# A two-helix minibinder against a SiaC family protein

A methionine, its long greasy side chain set among charged neighbours, marks the mostly helical site on this target, a SiaC family regulatory phosphoprotein domain-containing protein from Cytophagales. The binder has 66 residues. All structures here are models, and every effect on binding is a computed judgement of the modelled interface rather than a measurement.

Target: MLRPLHLERKPDTPAVKFDLNGTLSVAGRSLPENAESFYKPLIDWVDRYADTAEPAVTVLTIELEYFNSSSVKQILMILLKLEELHRKEGKEVQVIWSYNQDDELMEMKGREMESLIDLPFSMQAYSL

Starting binder: SEAERQYIRAQIGLFQEDLAVDQSDLRKSEAAGRRGDTPEGRQERASLRLLIARTKKVIAELQAML

Predicted starting complex, target first:
């Protein structure tokens, strides 16, 4: 029995809201001391969700002000599992990469992930 | 254009950095022995190998645009 996964934002770890209706989000800063430990429940959740998903459409929003290199790999692993869901008959996954319009590096990192992951990305710039 | 080429070079640099980290992580995971012989460890190595292959392909494509 899969339940929603909600984690509160902390200074060095993002807010997480993974709902069974297909609305998934990660927002904030990702500087965990141990990225594997922080992201393991997210990866396990997505693995189970991809096996059992009822919604036809899943949207993952990533809005990170900053992340370290160890977090990049964990995020890419989540996205690889969502590729598996996207390939299933009647299923679709979309990624929203939300970034500050003045943050060229974060935009470039989003384009980098888009290049490595076979999912449709929507690049969404915001202003503060 | 010159600006476009500079942007492509910056992208290549970022991918090269990621590639080096992923290759190092794969070597460490392969060296884990019995500790790495778990479903999670096997999936980690499979994911790293896939990302390494995709990253090399993207780097080659970007280099060809210069």
């Amino acid at each position: 029995m899969l339940r929603p996964l909600h984690l509160e934002r902390k200074p060095d770890t993002p807010a997480v809201k993974f709902d069974l209706n297909g609305t998934l989000s990660v927002a904030g800063r990702s500087l965990p001391e141990n990225a594997e430990s922080f992201y393991k429940p997210l990866i396990d959740w997505v693995d189970r969700y991809a096996d059992t998903a009822e919604p036809a459409v899943t949207v993952l929003t990533i809005e990170l002000e900053y992340f370290n290199s160890s977090s990049v790999k964990q995020i890419l692993m989540i996205l690889l599992k969502l590729e598996e869901l996207h390939r299933k008959e009647g299923k679709e996954v979309q990624v929203i990469w939300s970034y500050n319009q003045d943050d060229e590096l974060m935009e470039m990192k989003g384009r980098e992930m888009e290049s490595l992951i076979d999912l449709p990305f929507s690049m969404q710039a915001y202003s503060l | 254009s010159e600006a476009e080429r500079q942007y492509i070079r910056a992208q290549i640099g970022l991918f090269q950095e990621d590639l080096a980290v992923d290759q190092s992580d794969l070597r460490k995971s392969e060296a884990a022995g019995r500790r790495g012989d778990t479903p999670e460890g096997r999936q980690e190595r499979a994911s790293l190998r896939l990302l390494i292959a995709r990253t090399k392909k993207v780097i080659a494509e970007l280099q060809a645009m210069l």

Binder helix 1 starts out along target M108, E112 and K73, while helix 2 crosses target L76, M77, L80 and L116. Each step makes one or more swaps in the best design so far and is compared with it.

## Step 1: Q11M

Binder Q11, on helix 1, only grazes target M108. Swapping it for methionine improves predicted binding, and the swap is kept. M11 lies against target M108, R111 and E112, so the gain probably comes from covering more of this helix.

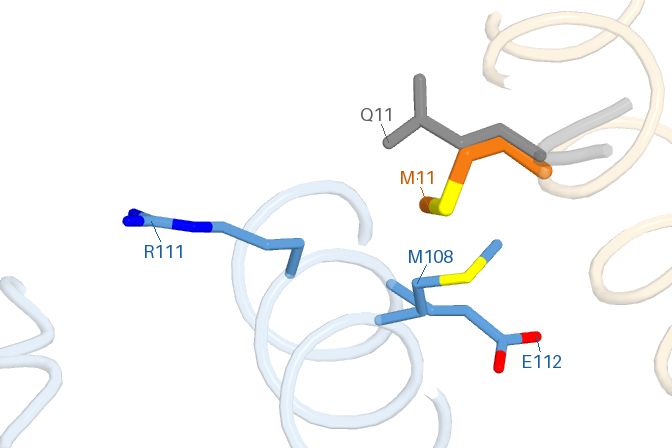
Q11M beside target M108, R111 and E112, with the old side chain gray, the new one orange and target residues blue. Here and below, any dashes link polar atoms that lie close in one sampled model; the text counts only contacts that most of the models share.

## Step 2: Y7F + F15E + V58A

On helix 1, binder Y7 rests on target M108, and F15 on target E112, S115 and L116. Binder V58, on helix 2, meets target S115. Predicted binding is sharply reduced, and the swaps are dropped. The model cannot place this variant reliably. A glutamate facing target E112 could be repelled, but the lost hydroxyl at 7 and the smaller residue at 58 may also matter.

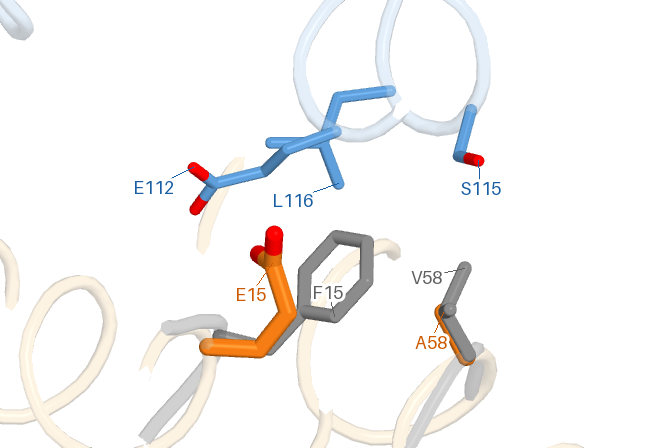
F15E and V58A overlaid on the earlier design's pose, with target E112, S115 and L116.

## Step 3: A10R + M11Q + S47T

Binder A10 skims target M108, M11 covers target M108, R111 and E112, and S47 on helix 2 touches target M77. The swaps leave predicted binding essentially unchanged and are not kept. R10 forms a salt bridge with target E104, but Q11 retains only M108, and T47 just brushes M77 and L80. Contacts around target K73 also rearrange, so gains and losses may cancel.

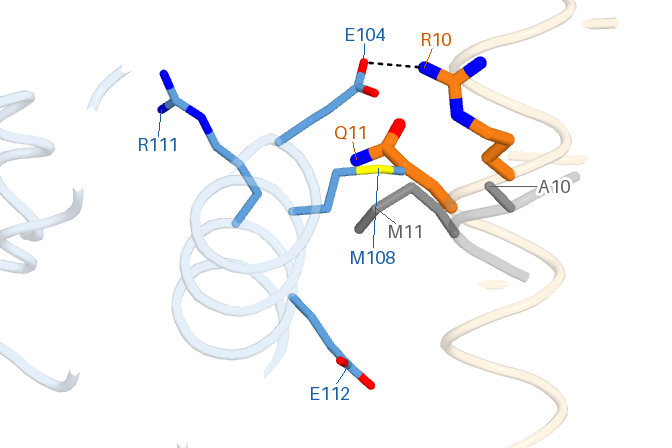
M11Q and A10R with target E104, M108, R111 and E112.

## Step 4: F15H + Q43R + S47D

Binder F15 sits against target E112, S115 and L116. On helix 2, Q43 has faint contact with target K81 and E84, and S47 meets target M77. Predicted binding is improved, and all three swaps carry forward.

H15 still covers E112 and L116 and adds a hydrogen bond to S115, which phenylalanine's ring cannot make. R43 pairs with E84, despite the like charge of K81 nearby, and D47 lies against target L80. The new polar bonds plausibly help, though no swap is tested alone.

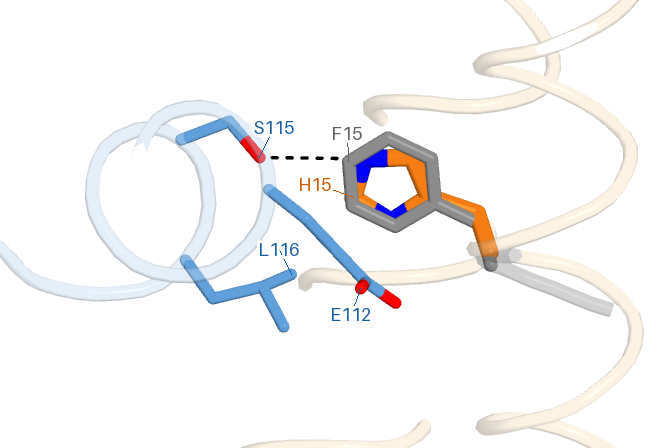
F15H with target E112, S115 and L116.

## Step 5: H15F + Q16E + R43Q

Binder H15 hydrogen-bonds to target S115, its neighbour Q16 has no lasting target contact, and R43 pairs with target E84. With these swaps predicted binding is reduced, so they are set aside. F15 covers target E112, S115 and L116 without the hydrogen bond, and neither E16 nor Q43 holds on to the target. The lost polar bonds are a possible cause, as is the extra negative charge.

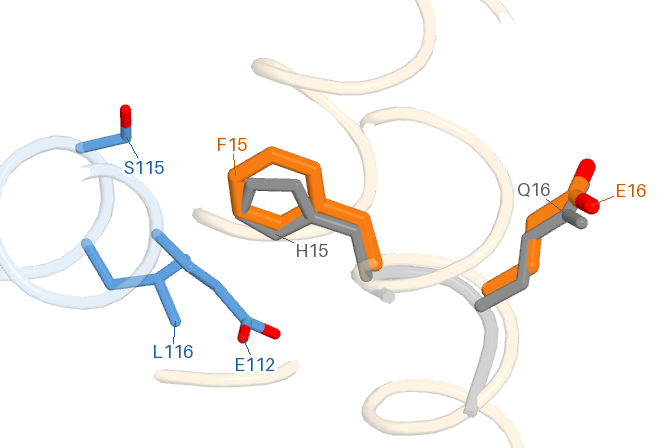
H15F and Q16E with target E112, S115 and L116.

## Step 6: M11I + L14N + D47W

Binder M11 contacts target M108 and E112, L14 one turn along lies on target L105 and M108, and D47 meets target L80. The result is a large reduction in predicted binding, and nothing is kept. No dependable pose emerges. Asparagine may be too polar for the greasy patch, tryptophan too bulky, or branched isoleucine a poor stand-in for methionine.

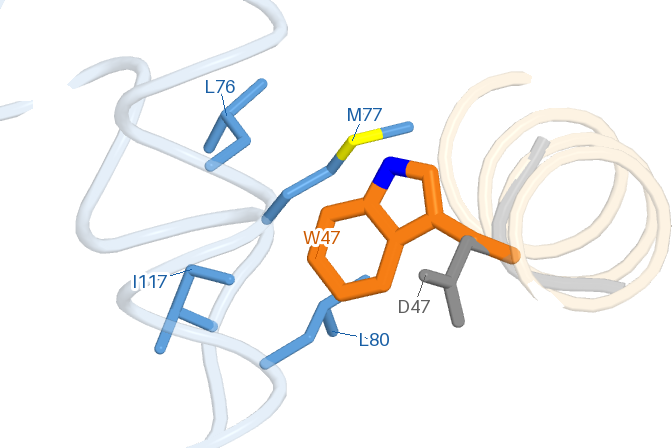
D47W overlaid on the earlier design's pose, with target L76, M77, L80 and I117.

## Step 7: D18S + R43T + R54L

Binder D18, on helix 1, is close to the like charge of target E112, and R43 pairs with target E84. Binder R54, on helix 2, forms salt bridges with target E83 and D118, leans on L116 and hydrogen-bonds to its backbone. Predicted binding is greatly reduced, and the set is discarded. The binder's placement becomes uncertain. Leucine can make none of R54's polar bonds, which makes it a suspect, though the other swaps may contribute.

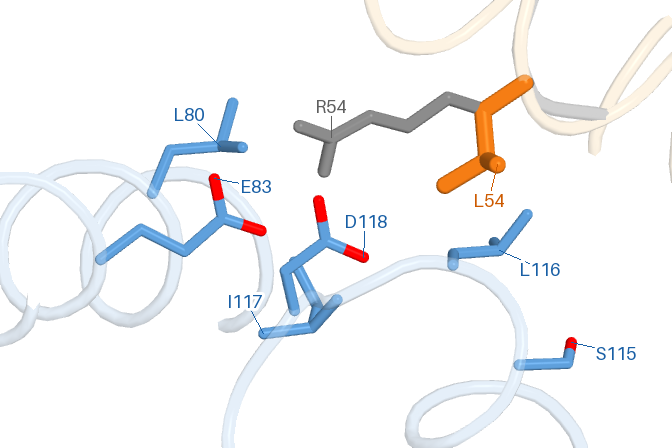
R54L overlaid on the earlier design's pose, with target L80, E83, S115, L116, I117 and D118.

## Step 8: A10V + L14F + R43F

Binder A10 is at the edge of target M108, L14 rests on target L105 and M108, and R43 reaches target E84. These swaps reduce predicted binding severely and are not adopted. The model settles on no trustworthy arrangement. Larger side chains may crowd M108, and phenylalanine at 43 cannot form a salt bridge.

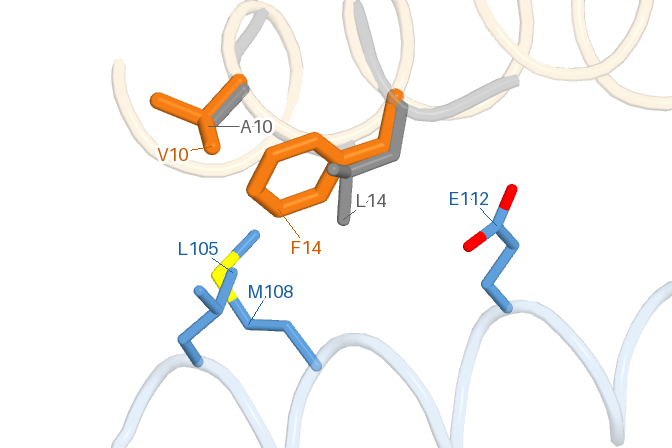
L14F and A10V overlaid on the earlier design's pose, with target L105, M108 and E112.

## Step 9: R43Q + E44F + T55V

All three positions are on binder helix 2. R43 pairs with target E84, E44 pairs with target K73 but sits near the like charge of target E36, and T55 grazes target L116. Predicted binding is reduced, so the best design so far stands. F44 lies on target K73 and M77, V55 meets L116, and Q43 has no stable partner. The added nonpolar contact may not repay the lost salt bridges.

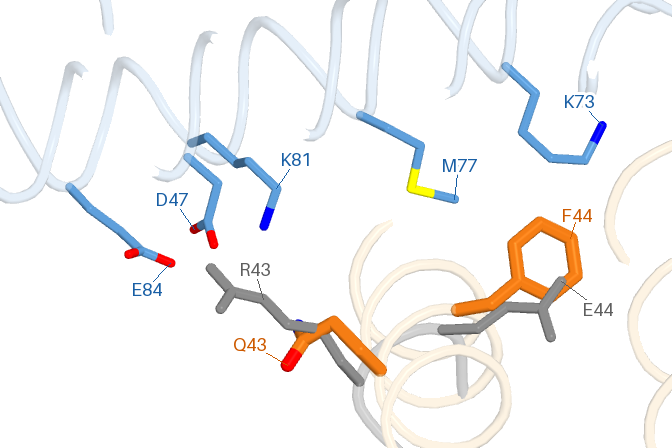
E44F and R43Q with target D47, K73, M77, K81 and E84.

## Step 10: E44Y

Binder E44, caught between attraction to target K73 and repulsion from target E36, becomes tyrosine. This improves predicted binding and is carried forward. The ring lies against target K73 and M77, probably adding nonpolar contact while relieving the repulsion. Phenylalanine touches the same residues in step 9, so the difference could lie in tyrosine's hydroxyl or in that step's other swaps.

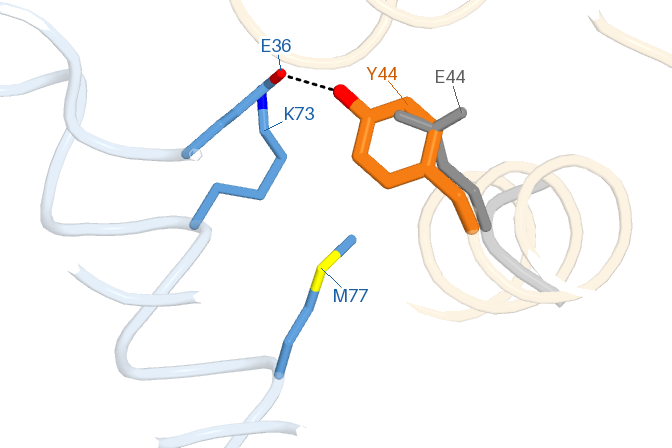
E44Y with target E36, K73 and M77.

## Step 11: A10R + M11Q + V58M

Binder A10 and M11 both touch target M108, M11 also reaches target E112, and V58 sits against target S115. Predicted binding is heavily reduced, and the swaps are rejected. The binder shifts: M58 meets target L116, R10 and Q11 lose steady contact, L14 leaves M108, and H15 loses its bond to S115. The first two swaps are tolerated in step 3, which casts suspicion on V58M.

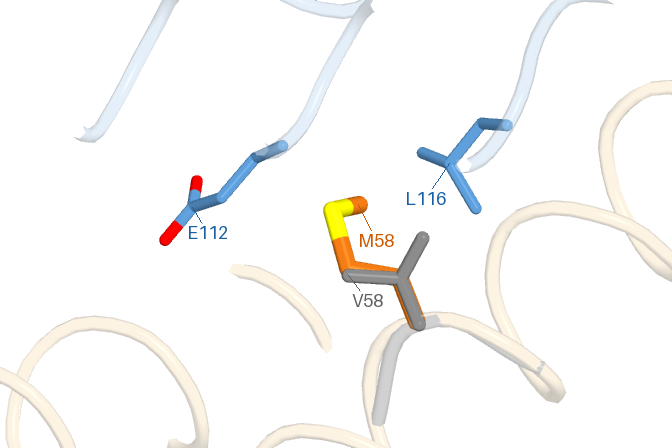
V58M with target E112 and L116, the old binder overlaid on the new pose.

## Step 12: V58M

Binder V58, next to target S115, is now swapped alone. A large reduction in predicted binding follows, and valine stays. M58 reaches target E112 and L116 as the binder shifts, taking M11 and L14 off target M108 and breaking H15's bond to S115. New salt bridges to target K73 and K81 do not compensate. Methionine is probably too long for this spot, and this swap suffices to explain step 11.

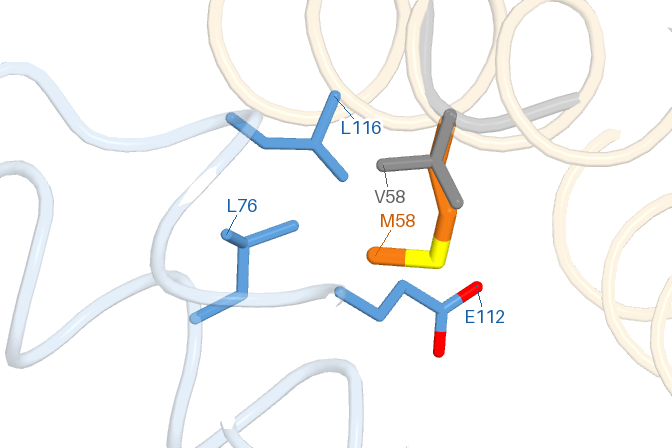
V58M with target L76, E112 and L116, the old binder overlaid on the new pose.

## Step 13: R43Q

In the current model, binder R43 forms a salt bridge with the target's D47 and lies near the like charge of target K81. Predicted binding is about unchanged with glutamine, and arginine is retained. Q43 only skims K81. Losing an attraction and a repulsion together may roughly balance out.

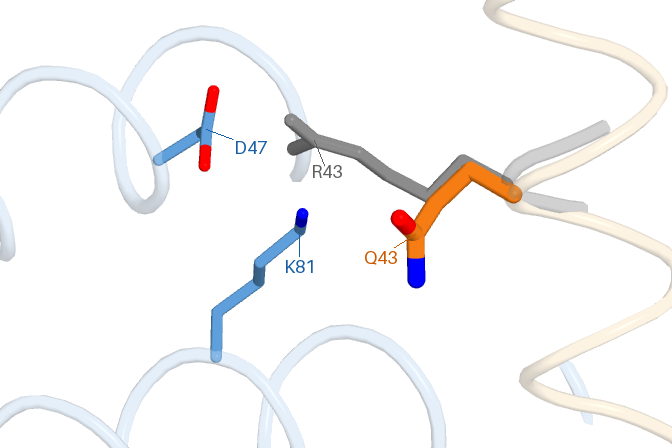
R43Q with target D47 and K81.

## Step 14: M11Q + H15F + R43Q

Binder M11 lies on target M108 and E112, H15 hydrogen-bonds to target S115, and R43 pairs with the target's D47. Together the swaps reduce predicted binding steeply, and none is kept. Q11 touches only M108, F15 covers E112, S115 and L116 without a hydrogen bond, and Q43 brushes target K81. Since R43Q alone is neutral, the helix 1 swaps are the likelier cause. H15F also appears in step 5, suggesting that the bond to S115 matters.

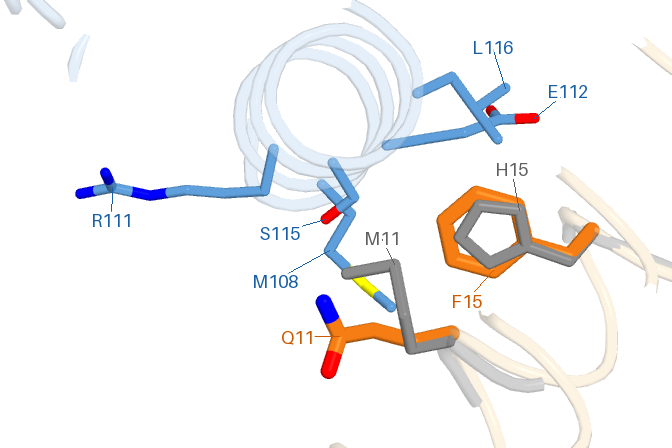
H15F and M11Q with target M108, R111, E112, S115 and L116.

## Step 15: L50Y

Binder L50, on helix 2, rests against target L80. Tyrosine here leaves predicted binding much reduced, so leucine remains. Y50 still meets L80, but binder R54, one turn away, loses its salt bridge with target D118. The larger ring may disturb that arginine, although the contacts do not fully explain so large a drop.

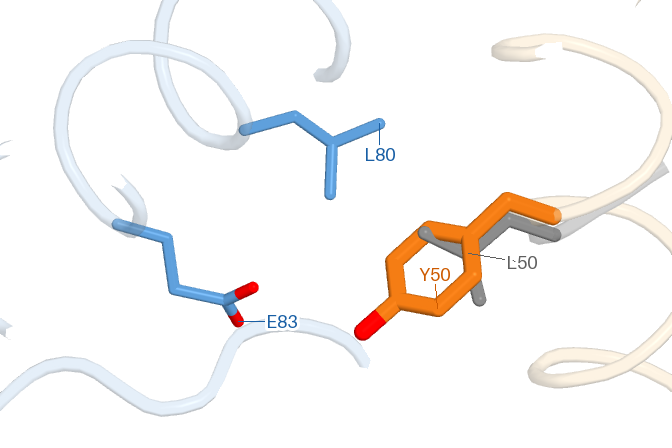
L50Y with target L80 and E83.

## Step 16: M11Q + D18L + D22L

Along binder helix 1, M11 contacts target M108 and E112, D18 faces the like charge of E112, and D22 grazes target K73. Predicted binding is improved, and all three swaps are kept.

Q11 lies against M108 and hydrogen-bonds to its backbone. L18 reaches target L76, and L22 rests on K73, whose long side chain offers nonpolar surface. Binder Y7 also gains a hydrogen bond to target E107. Trading an unfavourable charge for hydrophobic contact is a plausible reason, but the swaps cannot be credited separately.

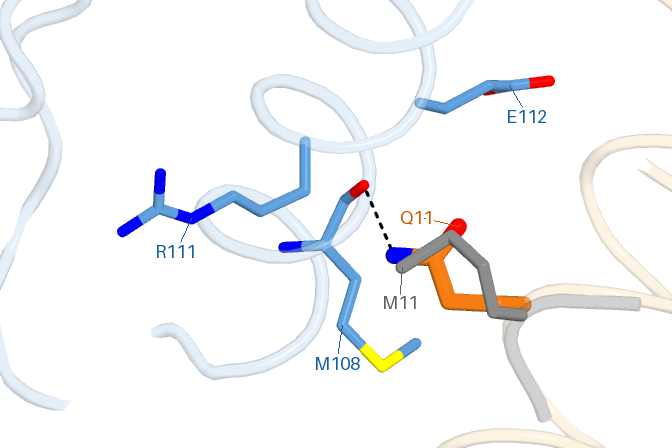
M11Q with target M108, R111 and E112.

## The resulting design

The step 16 design is the best overall, with a confidently modelled interface and predicted binding greatly improved over the start. It carries F15H + D18L + D22L + Q43R + E44Y + S47D, with position 11 back at glutamine.

Final binder: SEAERQYIRAQIGLHQELLAVLQSDLRKSEAAGRRGDTPEGRRYRADLRLLIARTKKVIAELQAML

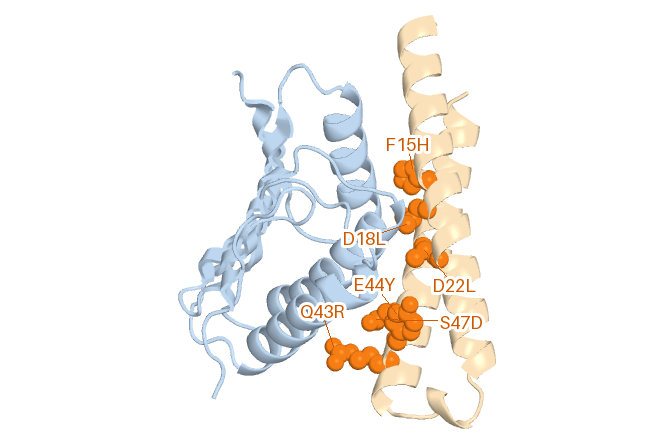
The whole final complex, with the target pale blue, the binder pale orange and side chains that differ from the start as orange spheres.

## What the target wants from a binder

The predictions favor nonpolar cover over two areas. Binder Y7, A10, L14 and either glutamine or methionine at 11 surround target M108. Binder L18, L48, L50 and L51 cover the patch formed by target L76, M77 and L80. Beside it, a tyrosine at 44 is preferred to glutamate, and in the final model it hydrogen-bonds to target K73, which binder L22 and D25 also contact.

They also favor well-placed polar partners: histidine at 15 for target S115, and arginine at 54 for target E83 and the L116 backbone. Binder D47 pairs with target K81 in the final model, while position 43 accepts arginine or glutamine.

The clearest things to avoid, each tested alone, are the larger methionine at 58 and tyrosine at 50. Acidic residues facing target E112 or E36 also look unfavourable. Replacing binder L14 or R54, or returning 15 to phenylalanine, accompanies reduced predicted binding, though only in combination with other swaps.